Side-chain replacements in a nanobody against acyl carrier protein

The target was an acyl carrier protein from Desulfovibrionaceae, with this sequence: MQQKTPEEFLQFLADVLMYDEAPLAMQEPFPALVFDSTGKLMLAAAVEQEYGFSLSLDDLVSCRTPGEVYELINKRA

The starting nanobody, numbered sequentially along its chain, was: QVQLVESGGGLVQAGGSLRLSCAASGRTRYISSYGWFRQAPGKERESVAAINWNSGDTHYADSVKGRFTISRDNSKNTVYLQMNSLKPEDTAVYYCAAVPLPLTFTEGNVRYWGQGTQVTVSS

Every structure and effect described here was predicted by computation, and none rests on a binding measurement.

Mutant 1. The first replacements were P100N+Y112G, both in CDR3 of the nanobody. In the starting design, which served as the baseline, P100 lay against target M18 and M42, and Y112 also touched M18. The mutant came out far behind in the prediction. It could not be placed reliably on the target, so there were no new contacts to read. A polar amide and a glycine probably made poor substitutes for two rings beside greasy methionines, and both would also have loosened the loop.

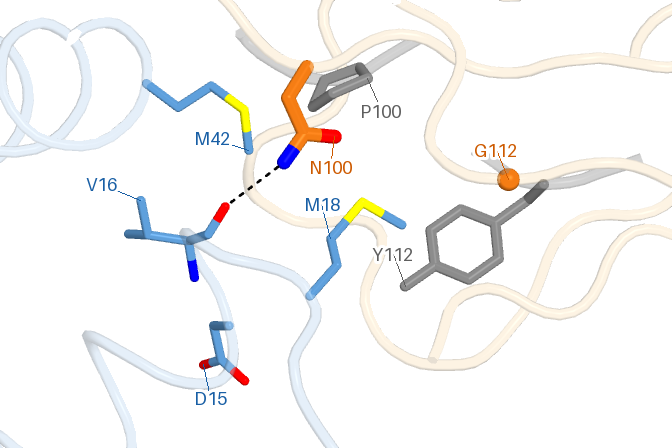
P100N+Y112G near target D15, V16, M18 and M42, with old side chains in gray, new ones in orange and target residues in blue. In every panel, a dashed line is a polar contact in that particular model; a bond that most other predictions lack is treated as absent in the text.

Mutant 2. Next came Y30I+L101A. Y30, in CDR1, covered target F12, D15, V16, A46 and E50, all in helices, and hydrogen-bonded to E50. L101, in CDR3, rested on target A45. The prediction put this pair far behind, with no dependable binding arrangement. Both side chains had shrunk, and they may have left too little surface to cover the target's helices.

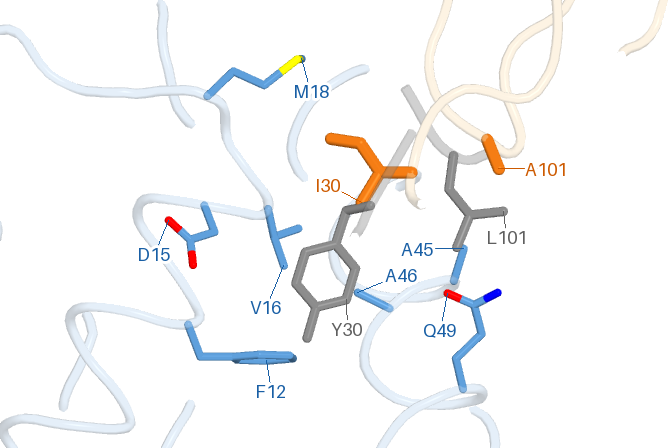
Y30I+L101A with target F12, D15, V16, A45 and A46 among the residues drawn.

Mutant 3. Y30W+L101F changed the same two positions, the tyrosine on the patch around target F12 and the leucine on target A45. This mutant came out ahead in the prediction and became the baseline. W30 kept target F12, D15, V16 and A46 and reached Q49, giving up the contact and hydrogen bond with E50. F101 stayed on A45. Elsewhere, the nanobody's R111 gained a hydrogen bond to the backbone of target L17, while its P102 lost touch with target L41. Alanines leave room on a helix surface, and the larger aromatic rings plausibly filled it better, although neither replacement could be credited alone.

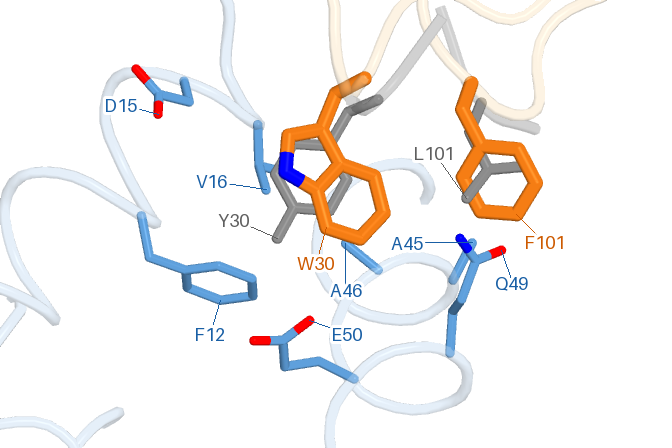
Y30W+L101F among target F12, D15, V16, A45, A46, Q49 and E50.

Mutant 4. R27Q+R111K altered two arginines. R27, in CDR1, touched target Q11 and formed a salt bridge with D15. R111, in CDR3, lay against target M18 and hydrogen-bonded to the L17 backbone. The result was about level with the baseline in the prediction, and was not kept. Q27 still touched D15 without the salt bridge, and K111 retained M18 without the hydrogen bond. The nanobody's I31 picked up target M18, its Q1 lost a backbone hydrogen bond to target D20, and W30 slipped off target Q49. The arginines' polar bonds apparently added little, perhaps because water competes well for exposed charges.

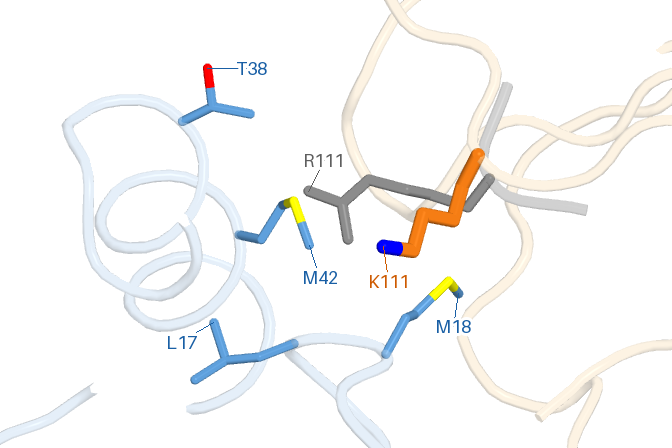
R111K beside target L17, M18, T38 and M42.

Mutant 5. R27S+R111K again replaced the arginine paired with target D15 and the one beside target L17 and M18. It came out neither ahead nor behind in the prediction, and the baseline stood. The short S27 only grazed D15, while K111 again held M18. This strengthened the inference that the salt bridge was dispensable, and that lysine, also long and positive, could stand in at 111.

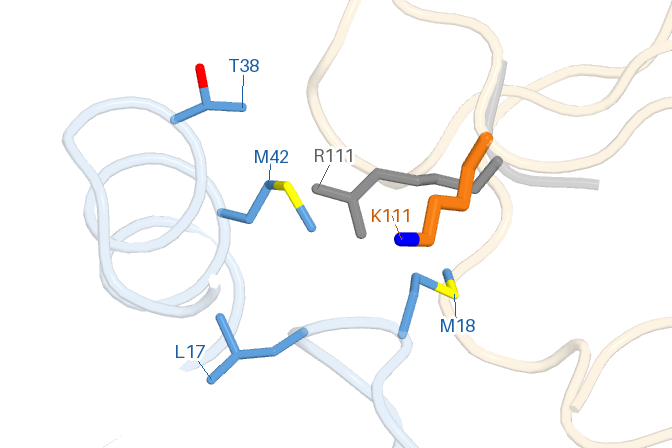
R111K with the surrounding target residues L17, M18, T38 and M42.

Mutant 6. W30Y+P102V restored the original tyrosine to the patch around target F12 and replaced a CDR3 proline that sat on target M42 and A45. In the prediction it fell far behind, and its position on the target was uncertain. Tyrosine had supported an interface in the starting design, which cast some suspicion on valine and the loss of proline's backbone constraint. The smaller ring at 30 could have contributed too.

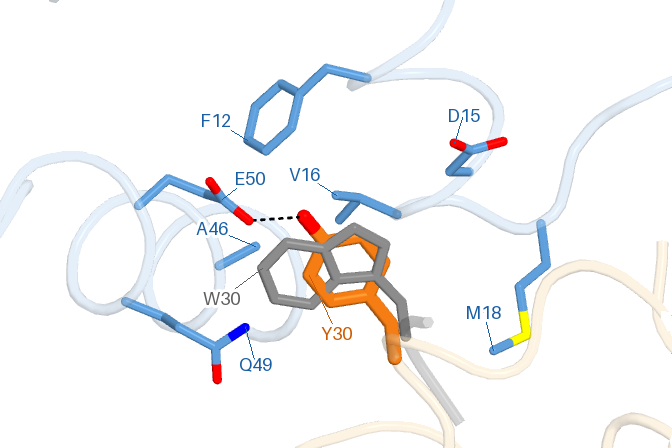
W30Y facing target F12, D15, V16, A46, Q49 and E50.

Mutant 7. R27H+R111Q returned to the arginines that met target Q11 and D15, and target L17 and M18, respectively. This combination finished far behind in the prediction, with no trustworthy model of the complex. Position 27 had already accepted neutral residues, whereas 111 had until then stayed positive. Losing that charge against an acidic target was a reasonable explanation, though the histidine could not be cleared.

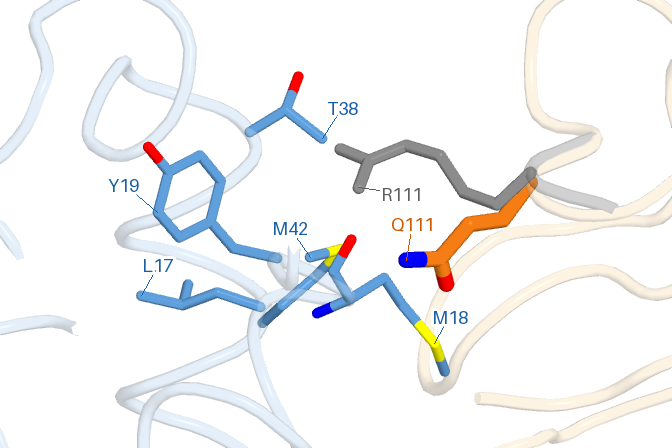
R111Q near target L17, M18, Y19, T38 and M42, with the mutant laid onto the baseline's pose.

Mutant 8. P100D+L103N changed two CDR3 residues that both touched target M42, with P100 also reaching M18. The mutant trailed far behind in the prediction and found no convincing placement. Aspartate and asparagine pay a price for leaving water, and methionine side chains offer little hydrogen bonding in return, so this patch probably suited neither.

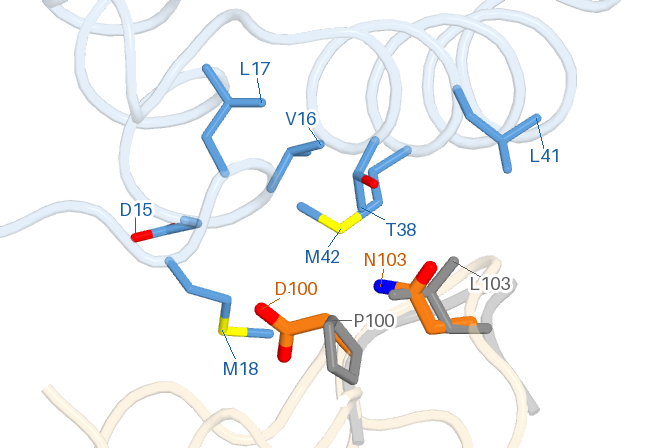
P100D+L103N laid onto the baseline's pose, near target residues including M18, T38, L41 and M42.

Mutant 9. P100I+Y112F replaced the proline against target M18 and M42 and the tyrosine against M18. Far behind was again the predicted outcome, and the complex could not be modelled with confidence. Both newcomers were hydrophobic, so greasiness alone was evidently insufficient. Proline's shape or the tyrosine hydroxyl may have mattered, but the contacts did not say which.

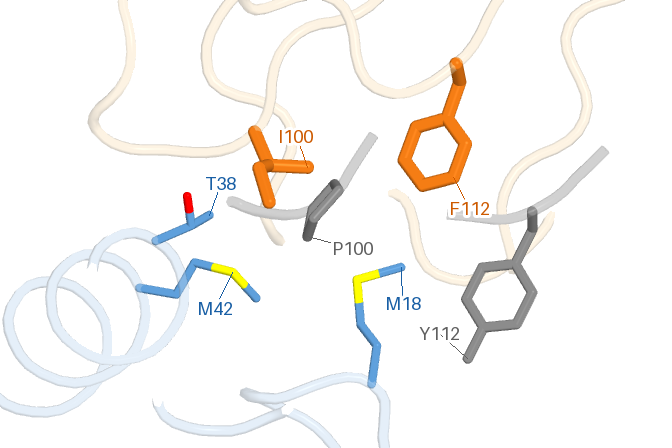
P100I+Y112F beside target M18, T38 and M42.

Mutant 10. W53K+T106V involved a CDR2 tryptophan and a CDR3 threonine, neither of which touched the target consistently. The pair came out ahead in the prediction and was carried forward as the baseline. K53 and V106 made no lasting target contact either, so the contacts did not explain the gain. An effect on loop shape or overall charge was possible, but only a guess.

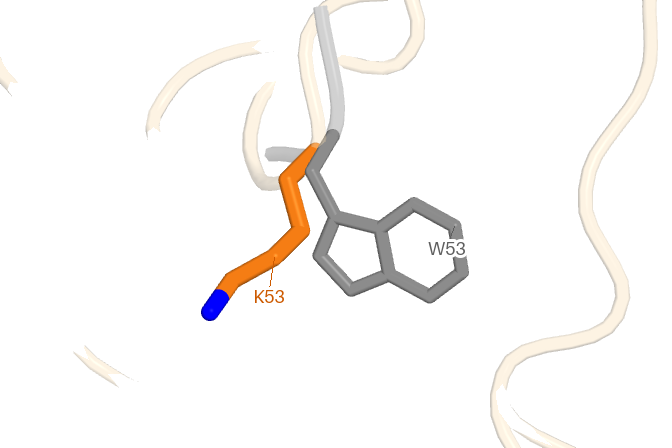
W53K, with no target residue close enough to be drawn.

Mutant 11. S32N+T104P changed a CDR1 serine and a CDR3 threonine, both without regular target contacts. The prediction placed it ahead, and it became the baseline, retaining the replacements of mutants 3 and 10. N32 and P104 also stayed off the target, leaving no direct explanation. Proline might have steadied the neighboring stretch from 100 to 103, but its effect was not separated from that of N32.

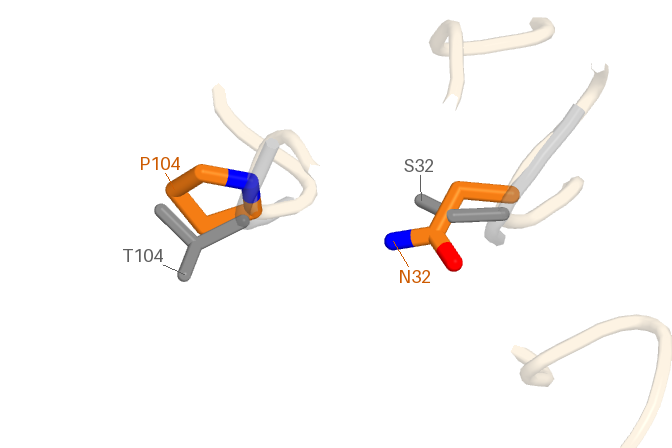
S32N+T104P, with no target residue near enough to appear.

Mutant 12. In L103G+Y112M, the outgoing leucine lay on target T38 and M42, and the tyrosine on target M18. This one landed far behind in the prediction. G103 had no persistent contact, and M112 only brushed M18. The nanobody's P102 also lost target L41, while its I31 gained M18. Thinner coverage of the target's methionine patch was the likely cost, and the I31 contact did not make up for it.

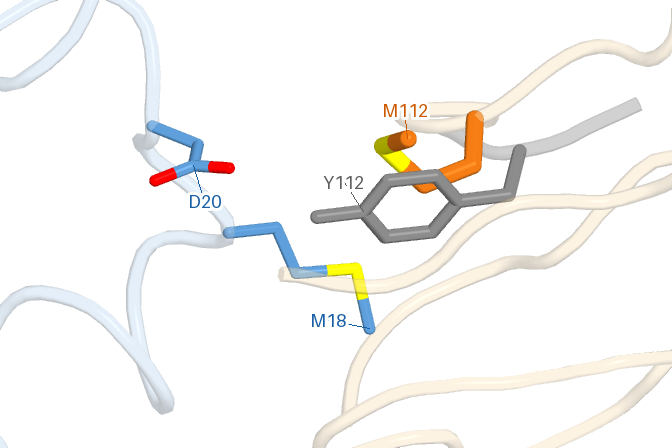
Y112M next to target M18 and D20.

Mutant 13. R27L+P100L put leucines in place of the arginine on target Q11 and D15 and the proline on target M18 and M42. It came out far behind in the prediction, without a credible docked structure. Position 100 had now been changed to asparagine, aspartate, isoleucine and leucine, always in a mutant that lost heavily. That suggested a need for proline's compact, rigid ring, although leucine beside the charged D15 may also have hurt.

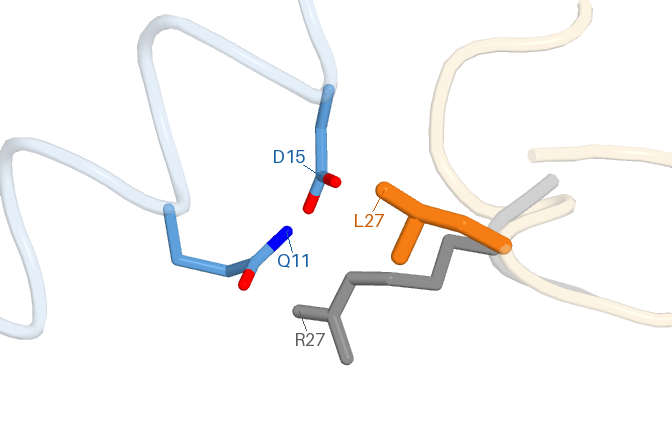
R27L by target Q11 and D15, with the mutant superimposed on the baseline's pose.

Mutant 14. P102M+Y112I replaced a proline that now spanned target L41, M42 and A45, along with the tyrosine on target M18. The prediction left it far behind the baseline. M102 kept only A45, and I112 scarcely reached M18, though the nanobody's I31 again moved onto that residue. Fit seemed to count for more than length, since methionine covered less of the helix than the small proline had.

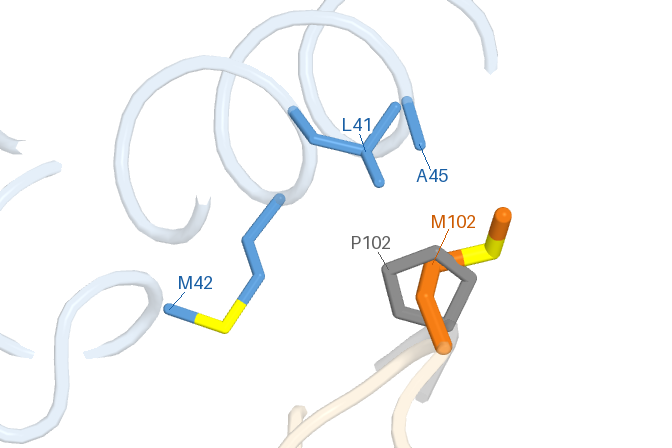
P102M against target L41, M42 and A45.

Mutant 15. W30Y+N109D changed the tryptophan on target F12, D15, V16, A46 and Q49, and a CDR3 asparagine with no stable target contact. The mutant ended far behind in the prediction, and no reliable complex emerged. Both returns to tyrosine had thus fared badly, consistent with a preference for tryptophan. Because tyrosine had served in the starting design, however, the added negative charge at 109 was also a suspect.

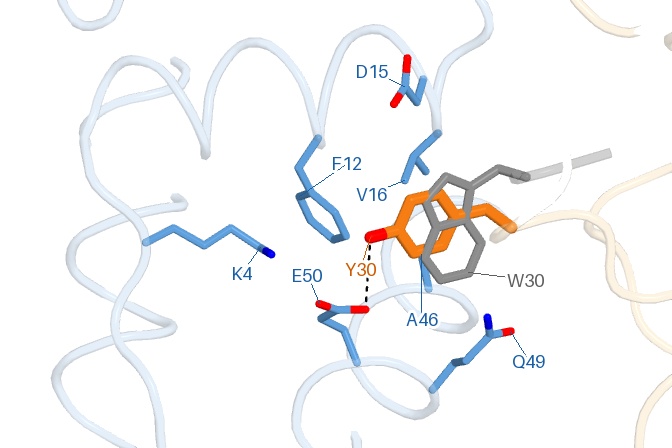
W30Y among target residues including F12, D15, V16, A46 and Q49.

Mutant 16. R29S+R111D removed the CDR1 arginine that formed a salt bridge with target E50, and the CDR3 arginine that bonded to the target L17 backbone and now touched both M18 and M42. Its predicted standing was far behind, with the binding arrangement unresolved. Aspartate cannot donate that hydrogen bond and is too short to lie along the methionines. The combined swing toward negative charge probably also suited this acidic target poorly.

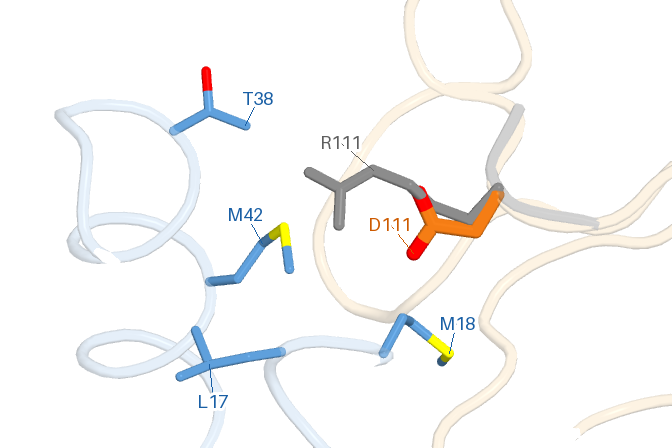
R111D near target L17, M18, T38 and M42, with the mutant overlaid on the baseline's pose.

Mutant 17. L103M+R111T replaced the leucine on target T38 and M42 and the arginine on target L17, M18 and M42. It too came out far behind in the prediction, and could not be positioned with any certainty. Leucine to methionine is usually mild, so the short, uncharged threonine was the likelier cause, in keeping with the earlier results at 111. Still, no substitute for L103 had been shown to be tolerated.

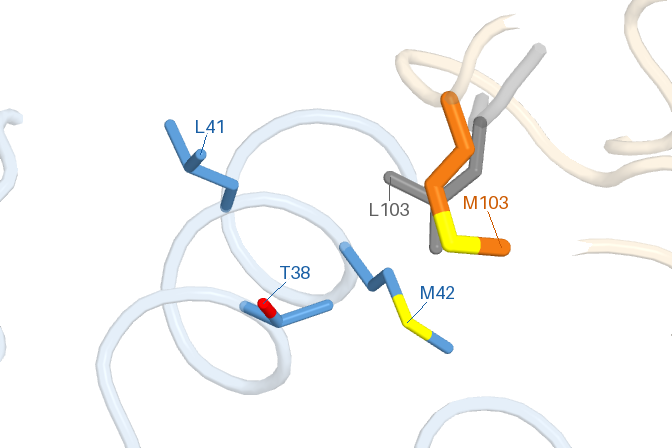
L103M beside target T38, L41 and M42.

The best design overall was mutant 11, carrying Y30W+S32N+W53K+L101F+T104P+T106V. It came out far ahead of the starting nanobody in the prediction, with a confidently modelled interface. Its sequence was: QVQLVESGGGLVQAGGSLRLSCAASGRTRWINSYGWFRQAPGKERESVAAINKNSGDTHYADSVKGRFTISRDNSKNTVYLQMNSLKPEDTAVYYCAAVPFPLPFVEGNVRYWGQGTQVTVSS

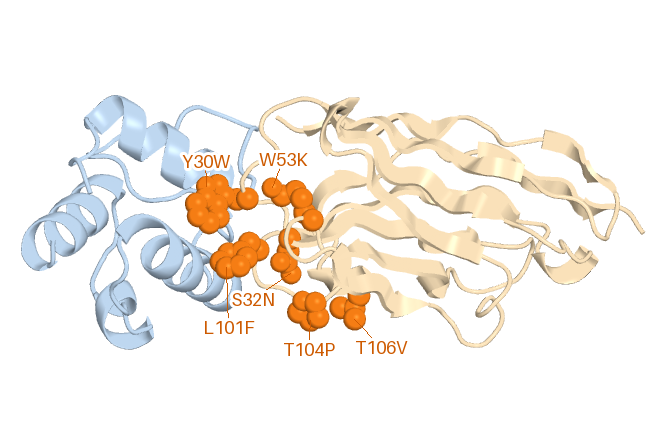
The whole final complex, with the target in pale blue, the nanobody in pale orange and side chains that differ from the start as orange spheres.

For this target, the predictions favored close, largely hydrophobic coverage of its helices and the loop residue M18. That meant a large aromatic at nanobody position 30, tryptophan in the best design, over target F12, D15, V16, A46 and Q49, together with F101 over target A45 and A46. In CDR3, they favored keeping P100, P102, L103 and Y112 around target M18, T38, L41, M42 and A45, and a long, positive side chain at 111, either arginine or lysine.

At the edge, nanobody position 27 accepted glutamine or serine, while the salt bridge from R29 to target E50 was never tested alone. The pairs K53 with V106 and N32 with P104 were favored without touching the target. The predictions argued against small or short polar side chains on the methionine patch, added negative charge, and exchanging the interface prolines or Y112 even for other hydrophobic residues. Since every mutant carried two replacements, each preference for a single position remained an inference.